# Fitting a minibinder to a mycobacterial VOC family protein

The target is a protein of the vicinal oxygen chelate (VOC) family from Mycobacteriaceae, and the sequence used here may be a single domain of it. The binder is an 86-residue miniprotein.

Target sequence: MTGEALWISSVTISAPDPRALAAFYQRLLGWTVTASEGPRPGESVEAGWAQLRAPDGAAGLTTINIEYEKHFIRPTWPSSPGTQHITVHMDLPTTDIDAAERHAIEAGAVTAQFQPQDGVRVMIDPAGHPFCLFQT

Starting binder: KLTYGEDIDFDSDKEATVLLEKDDLKIYLVKVDGQYFLVHRFDINGEDFKWAYKIDKETYDAEYVEKATDEGKELYEKFIKIIDNQ

Structure prediction before any mutation:
Amino acid sequence: MTGEALWISSVTISAPDPRALAAFYQRLLGWTVTASEGPRPGESVEAGWAQLRAPDGAAGLTTINIEYEKHFIRPTWPSSPGTQHITVHMDLPTTDIDAAERHAIEAGAVTAQFQPQDGVRVMIDPAGHPFCLFQT
Amino acid sequence: KLTYGEDIDFDSDKEATVLLEKDDLKIYLVKVDGQYFLVHRFDINGEDFKWAYKIDKETYDAEYVEKATDEGKELYEKFIKIIDNQ
């Protein structure tokens, strides 16, 4: 037993509308929304949370949680003083970065204007989180 | 660059054009007062969700349309009215 060893079971993403963002990641990744809840009494209609899980045998991280942040501020990319910058982001490998970009757009993302690195395509999810497609 | 399988027809005289229908998502090109918008619309359990981007027809740059501002609220109402009248 390695009960003192730590490991990452999931990542959690803040959103102004978690169920809507979960629908995006389901379209993008083909993962299943395994749990979700809408707003509790007195919360705004966008509140709630959702969990997505990868199909069995998937490589890499296999659970995403999305939780409501009532004070959500859409991140800026690239960052600038006085605005909300990103702190973490997801990296999605692909063998065909142009096809992956088309797929992400068809799922509901947009391509960022600022692209600082060859072999990487920065995309913006519907809540404003940048994420990276990278060529392998 | 935006890629929806075909070039976007910014010169159409229609106020709204369906660019994509895939899974639960519909994406429309909507014209409002000479400006162009990509409007994403989908439903979850009967609830109607949407978000939109103002797009530049030359560069395809996309700027999110804020829902909470007075201008954004007015634009989102116009988008839905236009789409539902098509």
């Amino acid at each position: 037993m390695t009960g003192e060893a730590l490991w990452i079971s999931s990542v959690t993403i803040s959103a102004p509308d978690p169920r809507a963002l979960a629908a995006f990641y389901q379209r993008l990744l083909g993962w299943t929304v395994t749990a979700s809840e809408g707003p509790r009494p007195g919360e705004s209609v966008e509140a709630g949370w959702a969990q997505l899980r990868a199909p069995d045998g998937a490589a890499g991280l296999t659970t995403i949680n999305i939780e409501y942040e009532k004070h959500f501020i859409r991140p800026t990319w690239p960052s600038s003083p006085g605005t909300q910058h990103i702190t973490v982001h997801m990296d999605l490998p692909t063998t065909d970065i142009d096809a992956a970009e088309r797929h992400a757009i068809e799922a509901g993302a947009v391509t960022a204007q600022f692209q600082p690195q060859d072999g990487v395509r920065v995309m913006i999810d519907p809540a404003g989180h940048p994420f990276c497609l990278f060529q392998t | 660059k935006l890629t929806y399988g075909e070039d976007i027809d910014f010169d159409s005289d229609k106020e709204a054009t369906v660019l994509l229908e895939k899974d639960d998502l519909k994406i429309y090109l909507v014209k409002v007062d000479g400006q162009y918008f990509l409007v994403h619309r989908f439903d979850i359990n009967g609830e109607d969700f949407k978000w939109a981007y103002k797009i530049d027809k030359e560069t395809y740059d996309a700027e999110y349309v804020e829902k909470a501002t007075d201008e954004g609220k007015e634009l989102y109402e116009k988008f839905i009215k236009i789409i539902d009248n098509q």

The target's site includes a helical stretch carrying R19, A20, A23 and R27, another carrying I105 to A107, and strand residues such as V110, T111 and I124. Loops add D17, R74, W77, G108, Q113 and P126. The binder meets this surface mostly with side chains from its own strands.

Nothing here was measured: every structure and every effect on binding is a model's prediction. Each variant makes one or two replacements in the binder and is compared with the running best.

## The first strand and the contacts around it

L2→E is predicted to improve binding. In the binder's first strand, L2 only grazes target I105, whereas E2 lies against target V110 and I124. Its neighbours gain backbone hydrogen bonds, binder K1 with target Q113 and binder T3 with target T111. Glutamate may help the strand settle along the target, offering its methylenes to the hydrophobic patch while its charge stays solvated. E2 joins the running best.

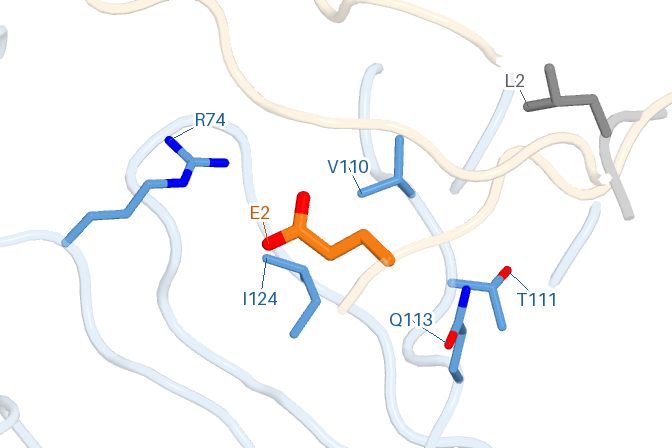
L2→E near target V110, T111, Q113 and I124, with the old binder laid onto the new pose; the old side chain is gray, the new one orange and target residues blue. Only one of the repeated predictions is pictured each time, with dashes for its possible hydrogen bonds; the discussion ignores those that don't recur across predictions.

L20→Q + F49→Y is predicted to weaken binding sharply. Binder L20, in the second strand, rests against target E106, and F49, in the fifth, covers target D17, R19 and A20. Both positions become more polar, but the model cannot place the variant reliably, and neither can be singled out.

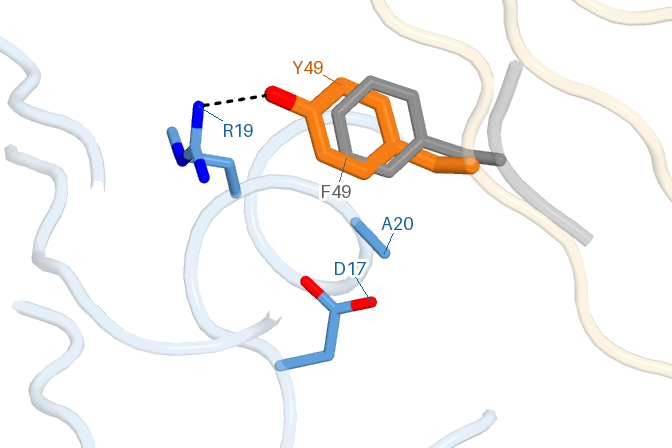
F49→Y beside target D17, R19 and A20.

For D61→N, in the sixth strand, the predicted effect is negative. The aspartate hydrogen-bonds to target Q113, which the neutral asparagine only brushes. Binder D23 also leaves target R27, while K1 and T3 gain hydrogen bonds to the target backbone. With contacts shifting both ways, the cause is uncertain.

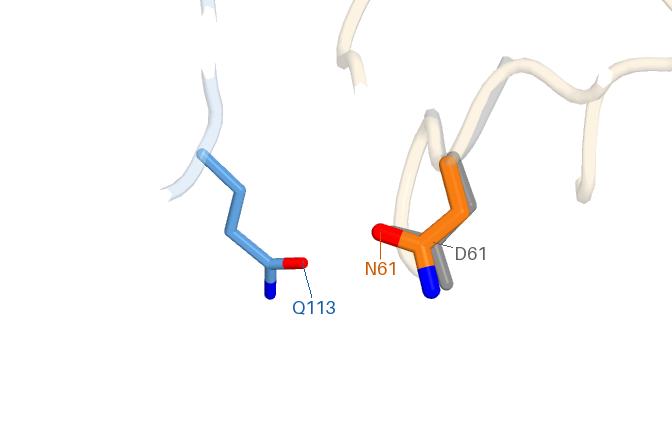
D61→N beside target Q113.

E2→L + E6→F is predicted to impair binding badly. It gives up the glutamate over target V110 and I124 and puts a ring at a loop position beside target R102 and I105. No dependable binding arrangement emerges. Since this is simply the starting binder with F6, the ring appears unhelpful in its own right.

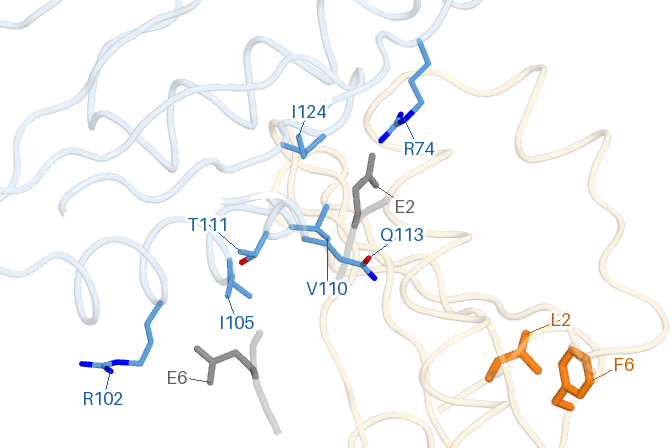
E2→L + E6→F laid onto the earlier design's pose, near target R102, I105, V110 and I124.

## Around target E106, R19 and Q113

L20→Q + A62→V is predicted to strengthen binding. Binder Q20 stays against target E106 and adds a hydrogen bond to its backbone, which leucine's side chain cannot make. In the sixth strand, A62 has no lasting contact, but the larger V62 reaches target V110. Binder K1 gains a backbone bond with target W77, although D61 loses its bond to target Q113 and H40 leaves target G108. Either replacement could account for the gain, and both are carried forward.

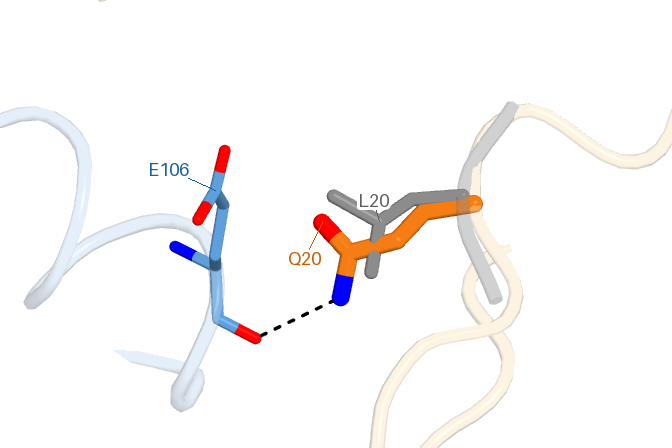
L20→Q beside target E106.

On its own, F49→Y has a negative predicted effect. The tyrosine still covers target D17 and A20 but loses R19. The added hydroxyl may shift the ring on a patch better suited to plain phenylalanine. This also makes Y49 a suspect in its earlier pairing with Q20.

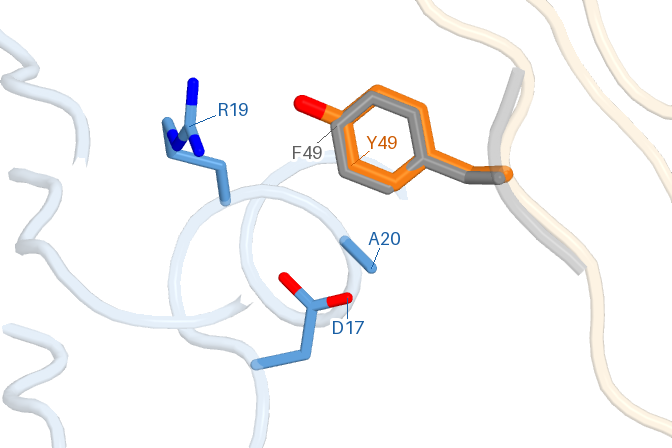
F49→Y with target D17, R19 and A20.

T3→V + Y4→S is predicted to impair binding severely, and the model finds no convincing placement. In the running best, binder T3 pairs its backbone with target T111 and Y4 leans on target I105. Valine could in principle keep the backbone bond, while serine gives up a whole ring, but their effects are not separated here.

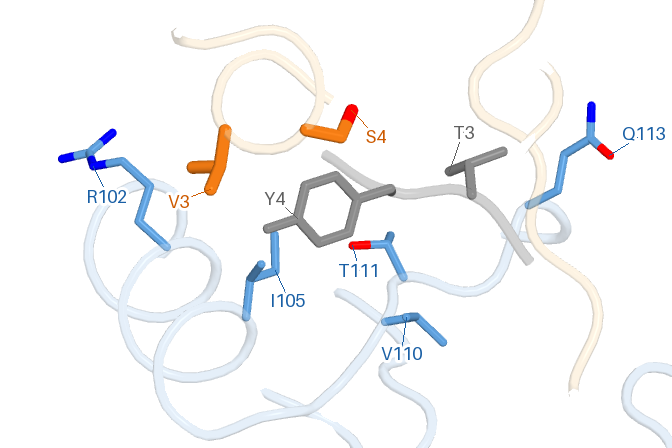
T3→V + Y4→S laid onto the earlier design's pose, near target I105, V110, T111 and Q113.

D61→N, now alongside Q20 and V62, is predicted to weaken binding greatly. The asparagine actually sits more snugly against target Q113 than the aspartate does, and binder T3 picks up target I105. However, binder K1 loses its backbone bonds with target W77 and Q113. The local contact does not explain the result, though the loosened N-terminus may contribute.

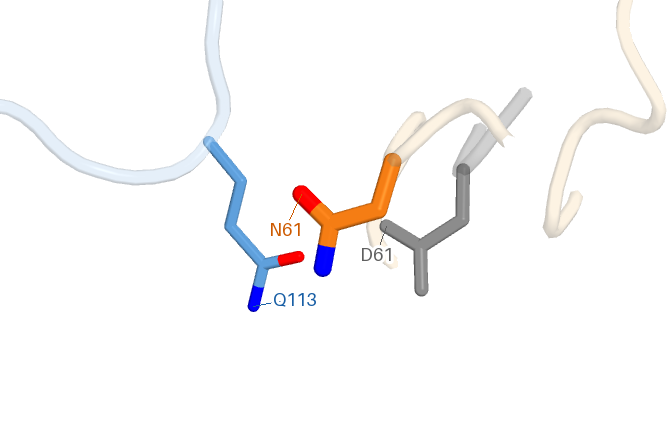
D61→N next to target Q113.

## The target's arginines and the binder's first loop

The predicted effect of L25→R + Y64→D is strongly negative. Binder L25, in the third strand, lies against target R27 and A107, and Y64, in the sixth, lies against target R74. The variant has no reliable modelled position. R25 would bring like charges together, and D64 would trade a broad ring for a short acid, so either could be responsible.

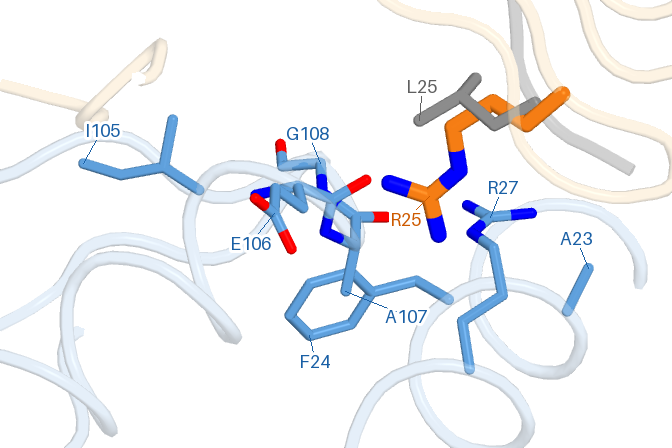
L25→R laid onto the earlier design's pose, near target A23, R27, E106 and A107.

E6→V + F49→I is predicted to impair binding heavily. Binder E6 touches target I105 but sits close to the similarly charged E106. Valine removes that charge, while isoleucine removes the flat ring covering target D17, R19 and A20. Losing the ring may outweigh any relief, but the modelled complex is too uncertain to tell.

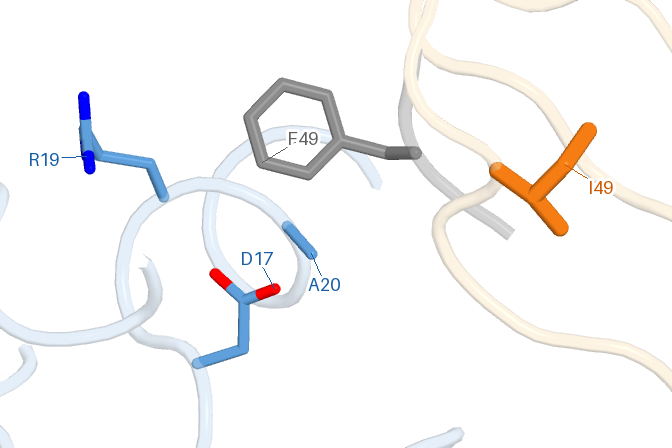
F49→I beside target D17, R19 and A20.

With E2→H + G5→A, the predicted effect is large and negative. Binder H2 does not hold glutamate's place on target V110 and I124, and A5 loses the faint contact that the loop glycine has with target I105. Binder K1 lets go of target W77 and Q113, although D61 moves against Q113. The N-terminal segment seems to peel away, perhaps because histidine fits poorly or because the loop needs glycine's flexibility.

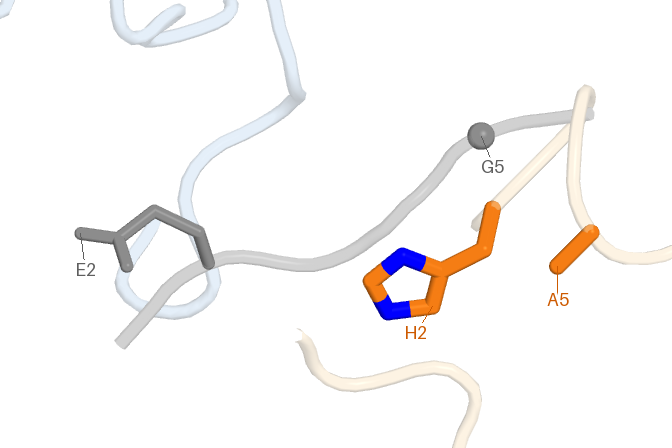
E2→H + G5→A, with the old binder laid onto the new pose and no target residue close enough to draw.

E6→R + D61→N is predicted to improve binding. Binder R6 gives up the contact with target I105 and only skims E106, but the acid-to-acid proximity is gone. Position 61 stays marginal at target Q113, and binder K1 loses its bond with target W77. Because N61 alone fares much worse in this same background, R6 makes the difference, plausibly through a better charge match. It is never tried without N61, and both enter the running best.

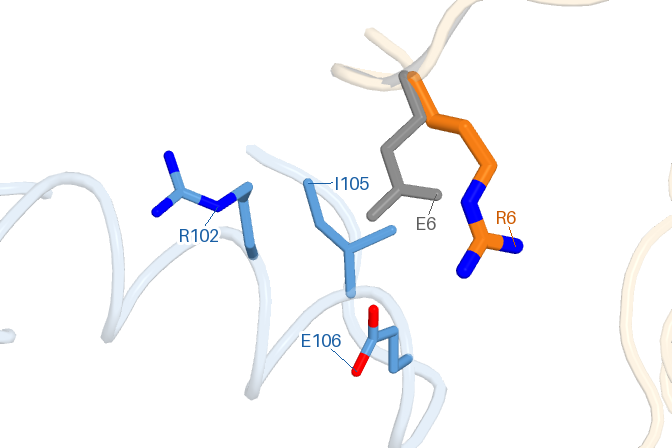
E6→R near target R102, I105 and E106.

## The face from target A20 to R27, and the strand edge

L25→M + F42→I is predicted to weaken binding substantially. Binder M25 keeps target R27 and A107 and adds G108. In the fourth strand, however, F42 sits firmly on target A20 and A23, which I42 scarcely reaches, and binder K22 loses its close fit against target E106. Small alanines leave room for a large ring, so I42 is the likelier problem, though it is not isolated.

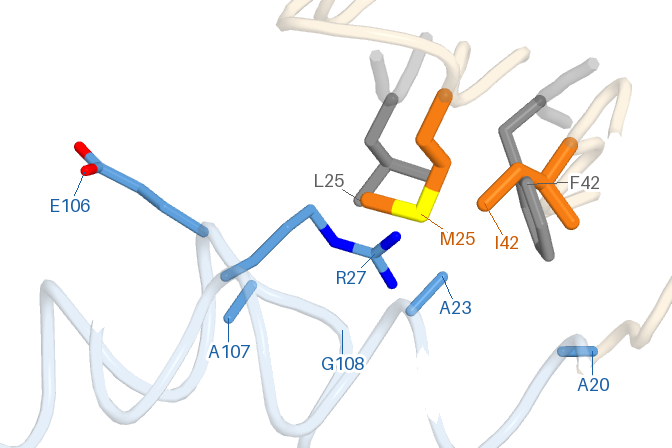
L25→M + F42→I among target A20, A23, R27, E106, A107 and G108.

E2→D + L25→V shortens two side chains, and the predicted effect is strongly negative. Binder D2 still meets target V110 and I124, but V25 keeps only R27 and loses A107. Nearby, binder D24 loses its salt bridge to target R27, and K22 slips from target E106. New contacts, binder W51 with target A20 and a salt bridge from binder K67 to target D17, do not compensate. The lost contacts cluster near position 25, hinting that its reach matters.

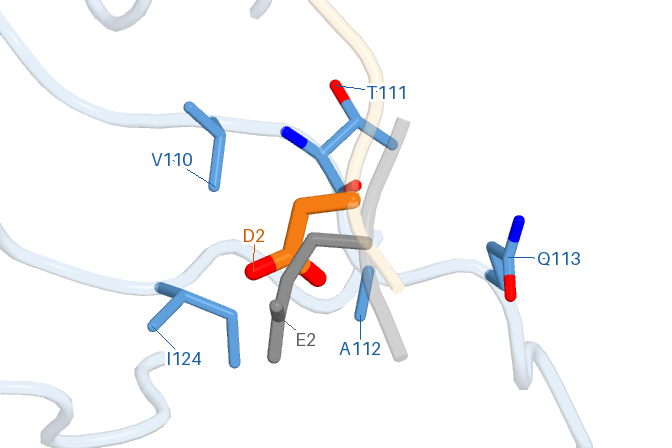
E2→D beside target V110, T111, Q113 and I124.

D24→I alone is predicted to impair binding markedly. This loop aspartate forms a salt bridge with target R27, which isoleucine can only brush. Binder K22 and I44 also lose their fit against target E106 and R19, respectively. The charge pair probably helps seat this whole side of the binder.

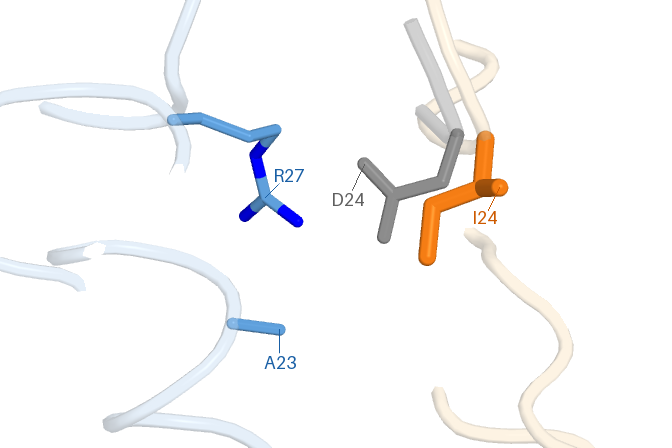
D24→I near target A23 and R27.

For E2→L + F42→Y, the predicted effect is again large and negative. Binder L2 keeps target V110 and I124, and Y42 keeps target A20 and A23 while adding a hydrogen bond to the backbone of A20. Only the fit of binder K22 against target E106 is lost. These contacts do little to explain so large a drop, although leucine also trailed glutamate at position 2 in the first comparison.

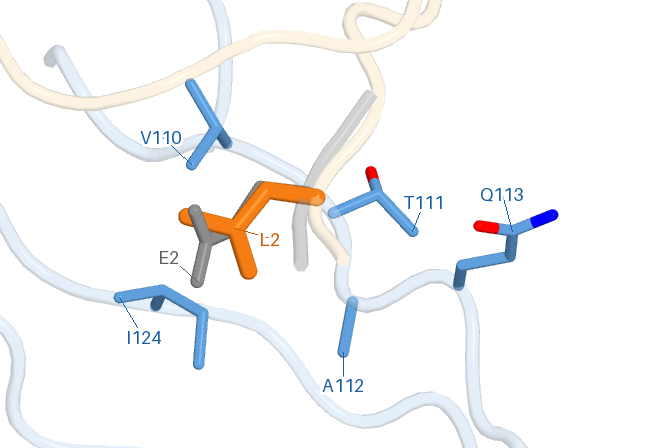
E2→L beside target V110, T111, Q113 and I124.

N61→D + V62→A restores two starting residues and is predicted to weaken binding. Binder D61 regains its hydrogen bond to target Q113, but A62 falls short of target V110. This suggests that the valine contact is worth more than the hydrogen bond, though the two change together.

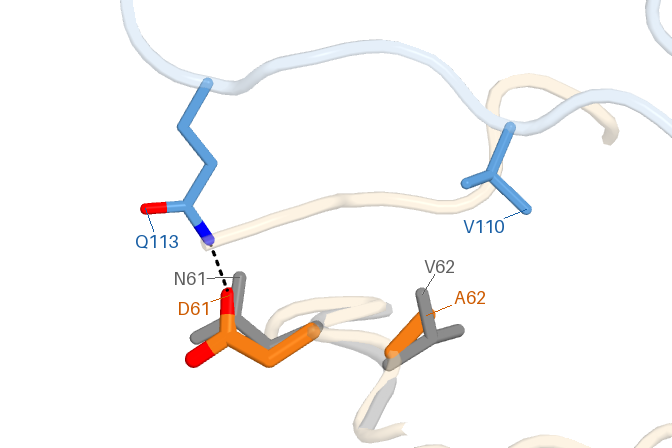
N61→D + V62→A beside target V110 and Q113.

T3→V + D24→N is predicted to impair binding severely. Binder V3 loses the backbone pairing with target T111 and the contact with Q113, while K1 loses its bond to Q113 and E2 leaves target V110 and I124. The uncharged N24 no longer engages target R27. Two separate anchors go at once, so the damage cannot be apportioned.

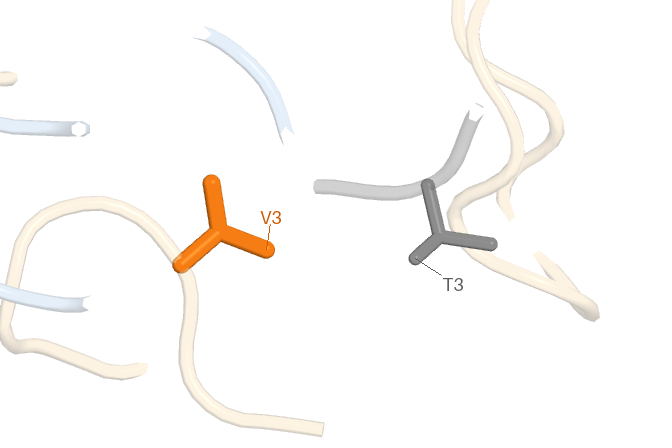
T3→V, with the old binder laid onto the new pose and no target residue near enough to draw.

## What the target wants

The best design overall carries L2→E + E6→R + L20→Q + D61→N + A62→V. It is predicted to bind far better than the starting binder, and its interface is modelled with confidence.

Final binder: KETYGRDIDFDSDKEATVLQEKDDLKIYLVKVDGQYFLVHRFDINGEDFKWAYKIDKETYNVEYVEKATDEGKELYEKFIKIIDNQ

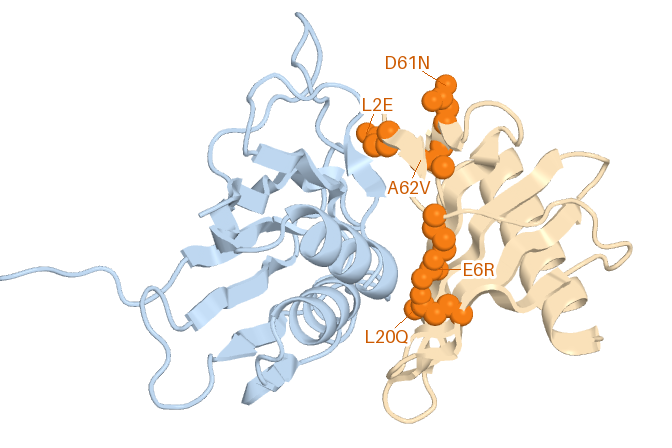
The whole final complex, with the target pale blue, the binder pale orange and the side chains that differ from the start as orange spheres.

The predictions favor a first strand that lies along the target, with backbone bonds from binder K1 to target Q113 and from T3 to target T111. Glutamate is the preferred residue at position 2, over target V110 and I124, and Y4 covers target I105.

They also favor complementary charges: binder D24 with target R27, K22 with target E106, and E47 with target R19. Of these, only D24 is probed directly. Near target E106, arginine is preferred to glutamate at position 6, at least alongside N61, and Q20 supplies a hydrogen bond to the backbone.

The nonpolar contacts appear to need shape and reach. Binder F42 covers target A20 and A23, F49 covers D17, R19 and A20, L25 reaches R27 and A107, and V62 joins Y53 on V110. Binder I44, W51 and Y64 complete the surface at target R19, P126 and R74. Much of this evidence comes from paired replacements or from contacts alone.

The predictions argue against removing the charge at position 24, swapping the phenylalanines for tyrosine or isoleucine, and loosening the first strand. N61 is unfavorable as a lone replacement and should not be copied without its context. An extra hydrogen bond is not enough to justify a change, since several variants gain one and are still predicted to bind less well.